Biochemist: The site on our target, an Arc-like DNA binding domain from Enterobacterales, mixes acidic side chains with aromatic rings and loop backbone. How does a nanobody cover the greasy parts without leaving polar groups stripped of water and unpaired?

The target sequence is: MSREDPQLRIRLPVELKEKVEEAAKANGRSINAEIVHRLDVSFLKDIPTDQLISAKEAIQIVNKAKDELSGIIFERTFTEINKKIRLGHTSFFIDLDDLELDGISEDDFSSLFSLTFNRLNELGYAVSDRTWDVGGFLVEIPE

The starting nanobody is: QVQLVESGGGLVQPGRSLRLSCAASGYSIRFRIIAWYRQAPGKQRELVASISAFGNTFYADSVKGRFTISRDNGKNTVYLQMNSLKPEDTAVYYCNVLFRDYWGQGTQVTVSS

Predicted structure:
Amino acid sequence: MSREDPQLRIRLPVELKEKVEEAAKANGRSINAEIVHRLDVSFLKDIPTDQLISAKEAIQIVNKAKDELSGIIFERTFTEINKKIRLGHTSFFIDLDDLELDGISEDDFSSLFSLTFNRLNELGYAVSDRTWDVGGFLVEIPE
Amino acid sequence: QVQLVESGGGLVQPGRSLRLSCAASGYSIRFRIIAWYRQAPGKQRELVASISAFGNTFYADSVKGRFTISRDNGKNTVYLQMNSLKPEDTAVYYCNVLFRDYWGQGTQVTVSS
């Protein structure tokens, strides 16, 4: 508490003033410190409850997000291929760095690409380990 | 801020060994392809070795059997073990995160008698 802190003058109902005095005494601090503490804590309660997700709820969202990410990778891959083949390219880098895939598990990392890689293989494209990581991959039309 | 720092270079006689290190900070190398390149004076930078996100390795023909790339994700570091060094291995060696413009400043390796 600095002497340069601004001052605020307020009126309290007598019952509330007594409660604050009792709490300050019980907590071993001044009435001013008790009020400041309670106001600080009350602003933490302004966080919307819809932002306070339980771990059980979070895992359901995580599982849905994996399907969405798999679909995003698939769509981006074929959008890029279709764009670049019309420009005469036979090699296509699929940039995924914006998806922040570093944060997912190793098991999930491999599975996120299964749909896309299986379809690429069915259609005759090649993807190599040497050019595939969490930030993207290179798709080639083989000989 | 992403930094890659190469170390372990030096002057050695032919037939000797060196071990290069590439330590990353501000960037995780987990699930990333890391490559070693080298550049001799007056020549283009060339790929020497790479290690995939899953630990698979690739080597240029000129170093195959003599060089070994490895990674330690816990130390966020990649290594290049260079055995049976030859004068033609003389170059500045750089590490790089593939498909990203993250390069170190390089470490000089000089092989001469």

Structural biologist: We can follow that through variants, each compared with the template, meaning the best design so far. All structures and binding changes here are computed, and none is confirmed by measurement. Numbering runs sequentially along each chain, without an antibody scheme.

Biochemist: If we make R100H in CDR3, do we lose affinity?

Structural biologist: Yes, predicted affinity falls. R100 forms salt bridges with target D95 and D97 and hydrogen-bonds to the backbone of target G135. The variant cannot be placed reliably, but histidine, shorter and mostly neutral, probably serves those carboxylates poorly.

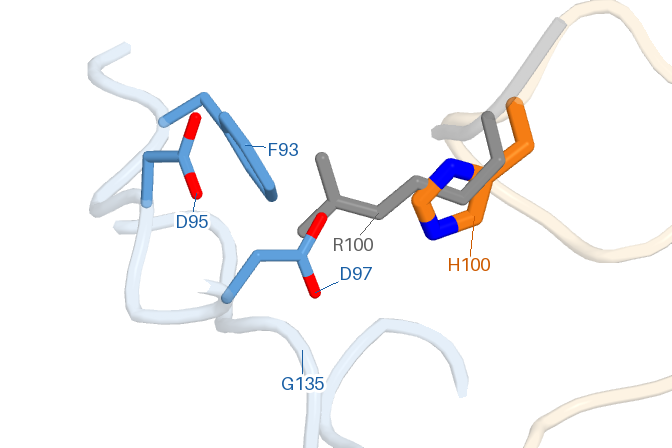
R100H near target F93, D95, D97 and G135, with the old side chain gray, the new one orange and target residues blue. Dashes in these pictures mark polar contacts in a single prediction; only those that persist from model to model count as bonds in the text.

Biochemist: What's the likely effect of N56K/F58E/R100F?

Structural biologist: Likely a large loss in binding. In the template's CDR2, N56 hydrogen-bonds to target D129 and F58 rests against target R130. The new contacts are uncertain. Phenylalanine cannot replace R100's salt bridges, though any of these mutations could contribute.

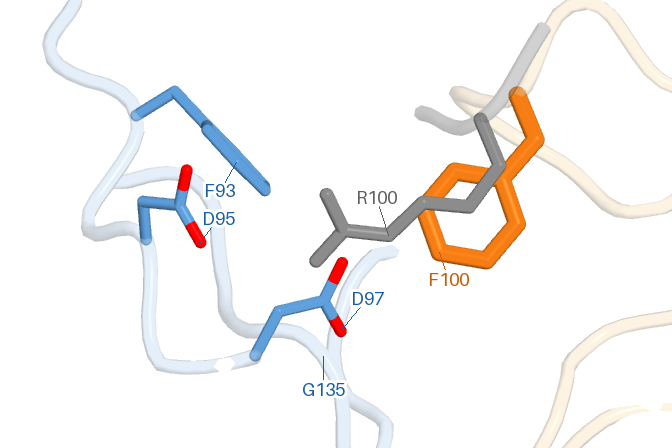
R100F near target F93, D95, D97 and G135.

Biochemist: What's the effect of F54D on binding?

Structural biologist: Negative, as modelled. F54, in CDR2, lies against target F109 and W132. Aspartate gives up that packing and brings a negative charge close to target E106, probably causing repulsion. Binder F31 also loses its backbone hydrogen bond with target V134.

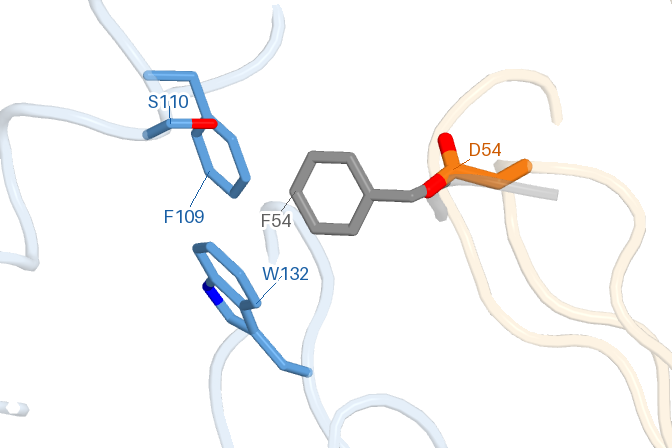
F54D beside target F109, S110 and W132.

Biochemist: What does F31Y/I33P/F54Y do to binding?

Structural biologist: It greatly weakens predicted binding, and no dependable complex emerges. In the template's CDR1, the backbones of F31 and I33 hydrogen-bond to target V134 and D133, respectively. Proline lacks an amide hydrogen and may disrupt this arrangement, but its effect cannot be separated from that of the tyrosines.

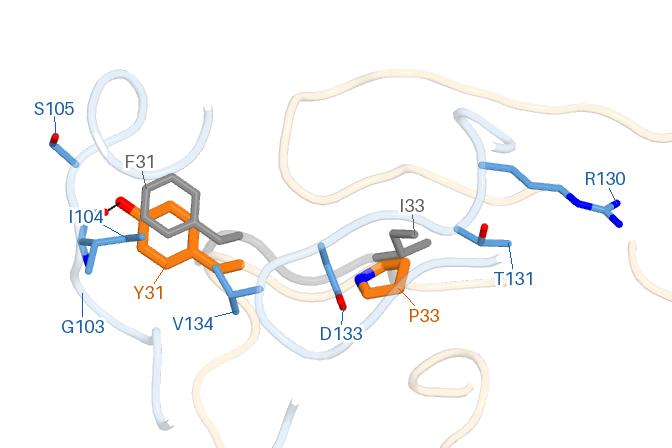
F31Y/I33P near target S105, T131, D133 and V134.

Biochemist: If we make R32E/F54Y/F58Y, do we lose affinity?

Structural biologist: Yes, computed affinity falls sharply. R32, in CDR1, pairs with target D97 and D102, so glutamate plausibly turns attraction into repulsion. With the variant's position unresolved, I cannot say what the added hydroxyls in CDR2 do.

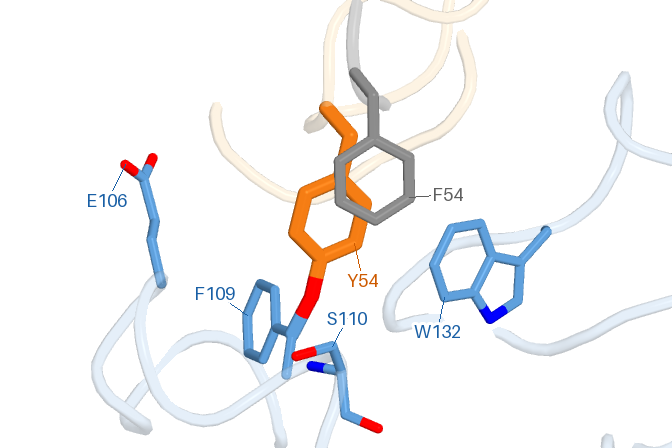
F54Y beside target E106, F109, S110 and W132.

Biochemist: What's the likely effect of I33V/F99L?

Structural biologist: Likely a gain, and this becomes the template. V33 keeps the backbone hydrogen bond to target D133, trading contact with target T131 and W132 for R130. In CDR3, F99 touches target F93 and T131, while L99 also reaches W132 and D133. Leucine may fit this surface better, although the mutations come together. The gain comes despite binder R32 losing its salt bridge to target D102.

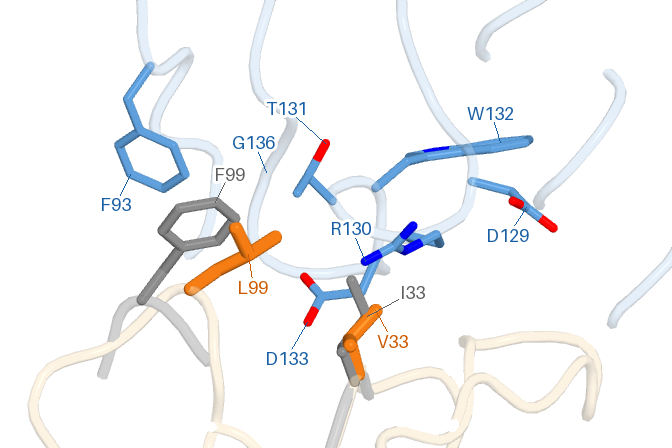
I33V/F99L among target F93, R130, T131, W132 and D133.

Biochemist: How does F31D/V33L/S52D affect binding?

Structural biologist: Negatively, and strongly so in the prediction. F31 covers target S105, E106 and V134. Of these, D31 keeps only V134, and it exchanges the backbone pairing there for a hydrogen bond to target G103's backbone. L33 retains valine's contacts. S52 grazes target D129, D52 finds no steady partner, and binder N56 loses its bond to D129. Added negative charge probably suits this acidic site badly.

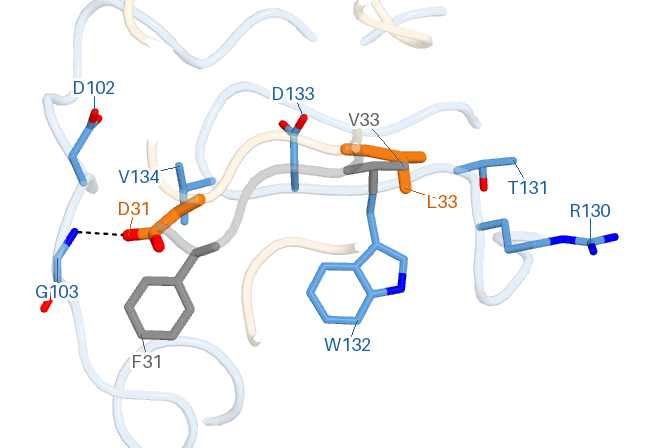
F31D/V33L near target G103, R130, D133 and V134.

Biochemist: What does F31Y/F58Q/R100V do to binding?

Structural biologist: It weakens modelled binding severely, leaving no trustworthy arrangement to inspect. Valine cannot pair with target D95 and D97, glutamine removes the ring against target R130, and tyrosine enlarges the side chain beside target V134. Their separate costs are unknown.

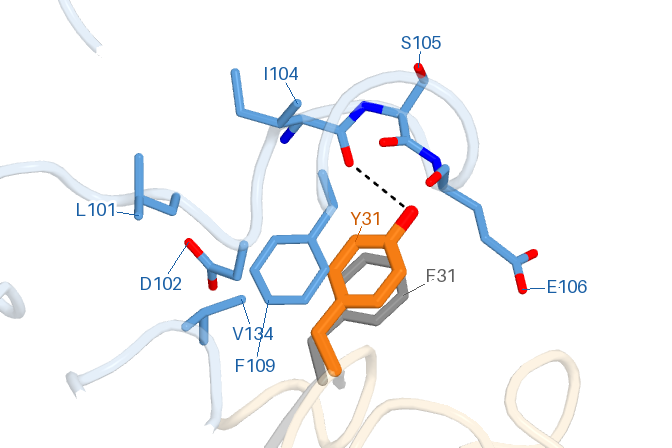
F31Y near target S105, E106, F109 and V134.

Biochemist: If we make R30N/F31H/F54W, do we lose affinity?

Structural biologist: No, predicted affinity is about the same, and the template stays. Binder position 30 only brushes the target either way. H31 loses target S105 but keeps E106, V134 and the backbone pairing. W54 loses target E106 but still covers F109 and W132. These rings seem to preserve the main contacts, and binder R32 regains its bridge to target D102.

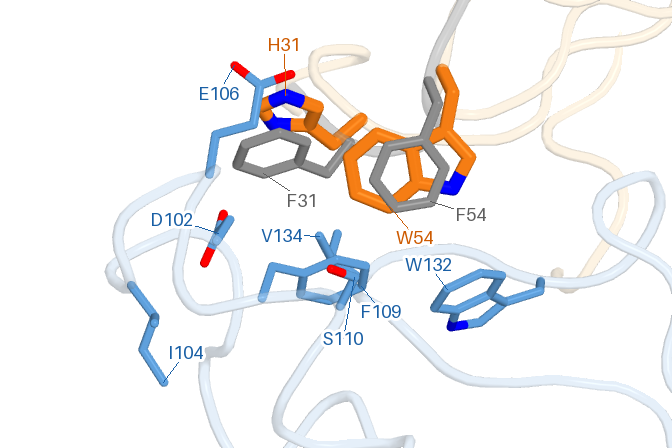
F31H/F54W beside target E106, F109, W132 and V134.

Biochemist: What's the likely effect of V33S/A53L?

Structural biologist: Likely a large loss. S33 gains a hydrogen bond to target W132's backbone but stops packing against target R130. In CDR2, L53 touches target F109 and D133 as alanine does, yet binder F54 loses target F109 and binder N56 loses its bond to target D129. Leucine may crowd its neighbours, serine may pack too little, or both.

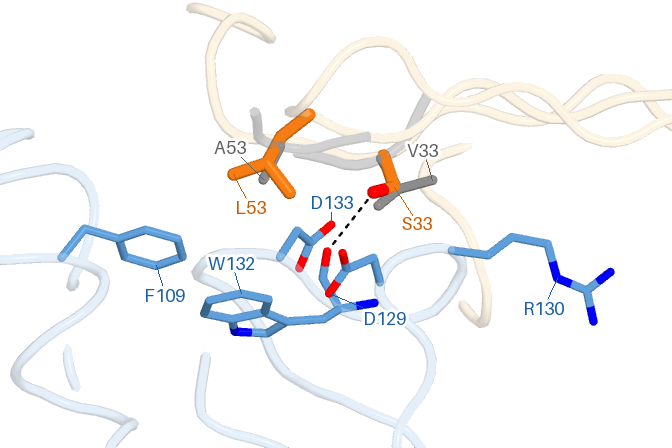
V33S/A53L among target F109, D129, R130, W132 and D133.

Biochemist: What's the effect of G55D/F58H/L98V?

Structural biologist: Positive, by prediction, so all three enter the template. H58 keeps the packing against target R130 and adds a hydrogen bond to it, a plausible but unisolated source of the gain. Binder position 55 has no lasting target contact before or after, and position 98 remains marginal. Binder L99 now also reaches target G136.

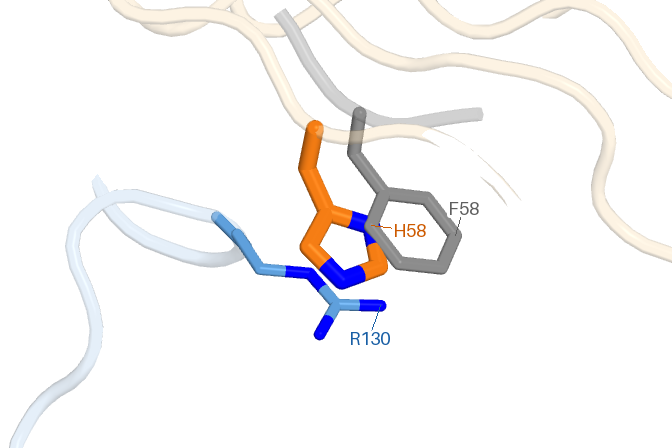
F58H beside target R130.

Biochemist: What does S28R/F54W do to binding?

Structural biologist: Nothing notable; computed binding holds steady, and neither is kept. In CDR1, R28 turns a glancing contact with target D102 into a salt bridge. W54 holds target F109 and W132 but loses E106 and S110, and binder F31 and A53 shed some packing. Gains and losses may cancel.

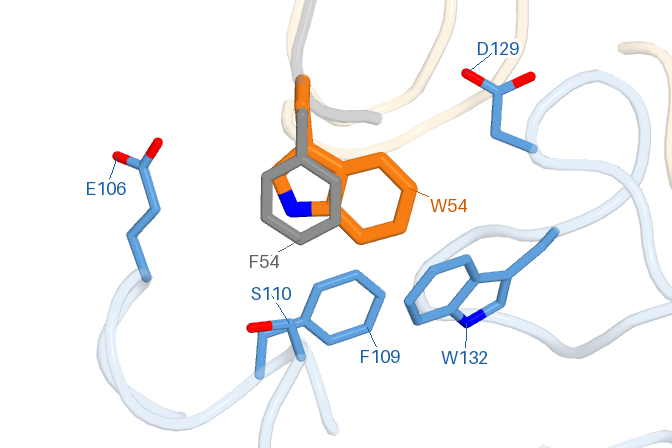
F54W near target E106, F109, S110 and W132.

Biochemist: If we make F31P/L99I/R100K, do we lose affinity?

Structural biologist: Yes, it is expected to fall. P31 touches only target V134 and loses the backbone hydrogen bond there. K100 bridges to target D97 but loses D95 and the bond to G135, while binder R32 loses its bridge to target D97. I99 keeps leucine's contacts and adds target G135, so I suspect the proline and lysine more.

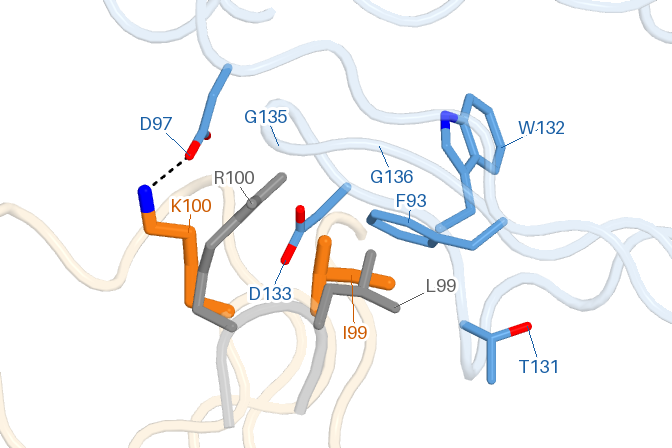
L99I/R100K near target F93, D97, W132 and G135.

Biochemist: What's the likely effect of V33N?

Structural biologist: Likely a large loss. Asparagine keeps the backbone bond to target D133 and even adds hydrogen bonds to the backbone of target D129 and R130. However, it no longer packs against D133, and binder S52 slips off target D129. The new bonds probably fail to repay the lost packing and the cost of taking an amide out of water.

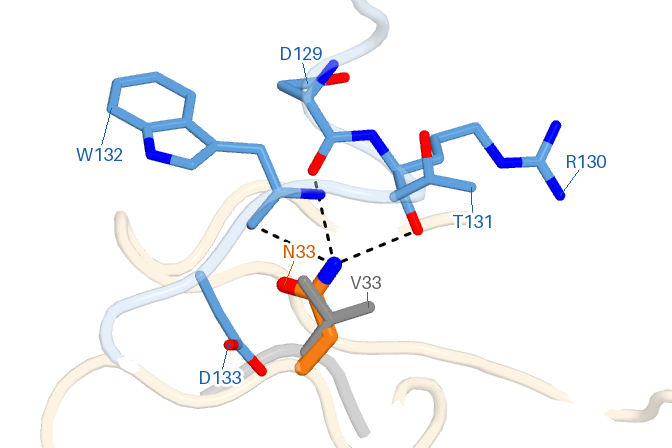
V33N beside target D129, R130 and D133.

Biochemist: What's the effect of S52Y/L99P/R100G?

Structural biologist: Negative, with a large predicted loss and no reliable placement. Glycine removes the side chain that pairs with target D95 and D97, proline may distort CDR3 where L99 meets target F93 and W132, and tyrosine adds bulk where S52 meets target D129. Any could matter.

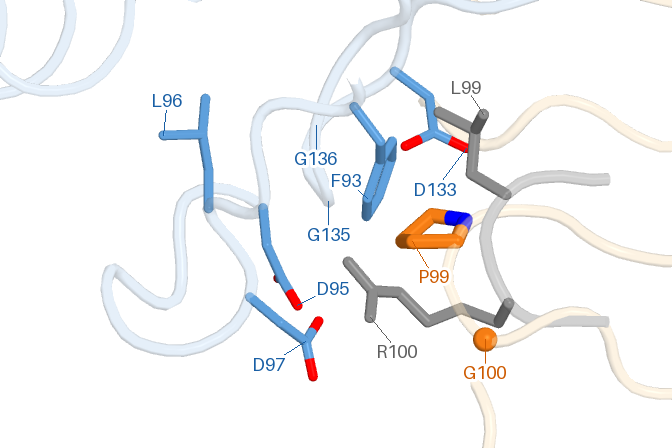
L99P/R100G laid onto the template's pose, near target F93, D95, D97 and G135.

Biochemist: What does F31L do to binding?

Structural biologist: It strengthens predicted binding and joins the template. Leucine gives up target S105 but keeps E106, F109, V134 and the backbone pairing. Binder R32 gains packing against target D133, while binder A53 loses target F109. A smaller hydrophobe may let CDR1 settle better, though the contacts do not clearly explain the gain.

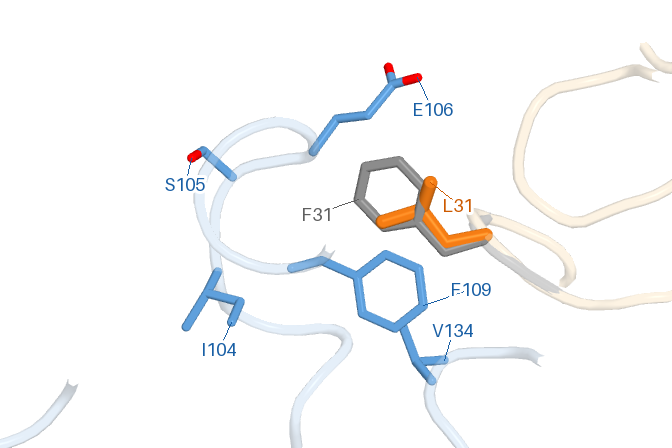
F31L beside target S105, E106, F109 and V134.

Biochemist: If we make L99F, do we lose affinity?

Structural biologist: Yes, modelled affinity falls, so leucine stays. Phenylalanine keeps target F93 and T131 but loses W132, D133 and G136. Binder H58 also loses its hydrogen bond to target R130, and binder R32 its packing against target D133. This reversion isolates position 99 and suggests that a branched chain fits better than a flat ring.

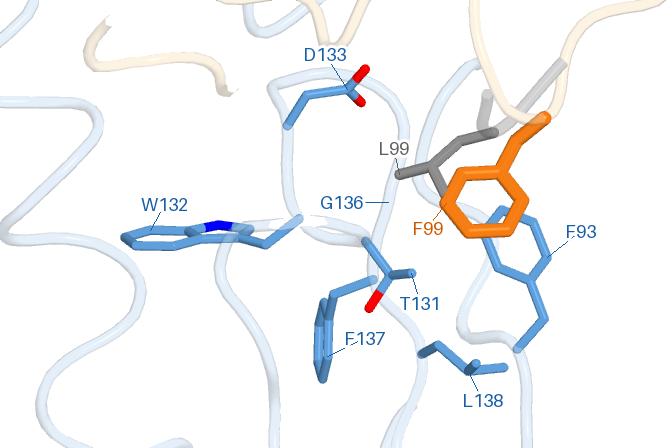
L99F among target F93, T131, W132, D133 and G136.

Biochemist: Which design is best overall?

Structural biologist: The one carrying F31L/I33V/G55D/F58H/L98V/F99L. It is predicted to bind far better than the start, with a confidently modelled interface.

Its sequence is: QVQLVESGGGLVQPGRSLRLSCAASGYSIRLRVIAWYRQAPGKQRELVASISAFDNTHYADSVKGRFTISRDNGKNTVYLQMNSLKPEDTAVYYCNVVLRDYWGQGTQVTVSS

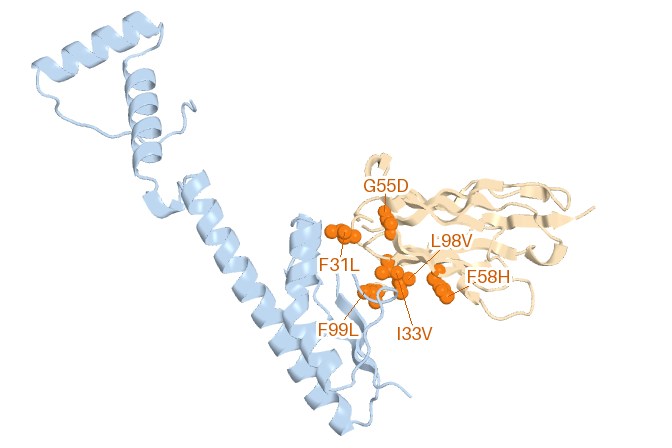
The final complex, with the target pale blue, the binder pale orange and side chains that differ from the start as orange spheres.

Biochemist: So what does this target want from a binder?

Structural biologist: The predictions favor arginines facing its aspartates: binder R100 against target D95 and D97, and binder R32 against D97. They favor aliphatic side chains at binder positions 31, 33 and 99, with L31 and V33 making backbone hydrogen bonds to target V134 and D133, and L99 lying between target F93 and the loop around W132. In CDR2, they favor an aromatic ring at 54 against target F109 and W132, and the best design has N56 and H58 bonding to target D129 and R130, though neither is varied alone.

They disfavor histidine at binder position 100, aspartate at 54, asparagine at 33 and phenylalanine at 99. Combined mutations also argue, less directly, against acids at 31, 32 or 52, prolines in the contacting loops, and other replacements for R100. An extra hydrogen bond or salt bridge seems to offer little when packing is lost along the way.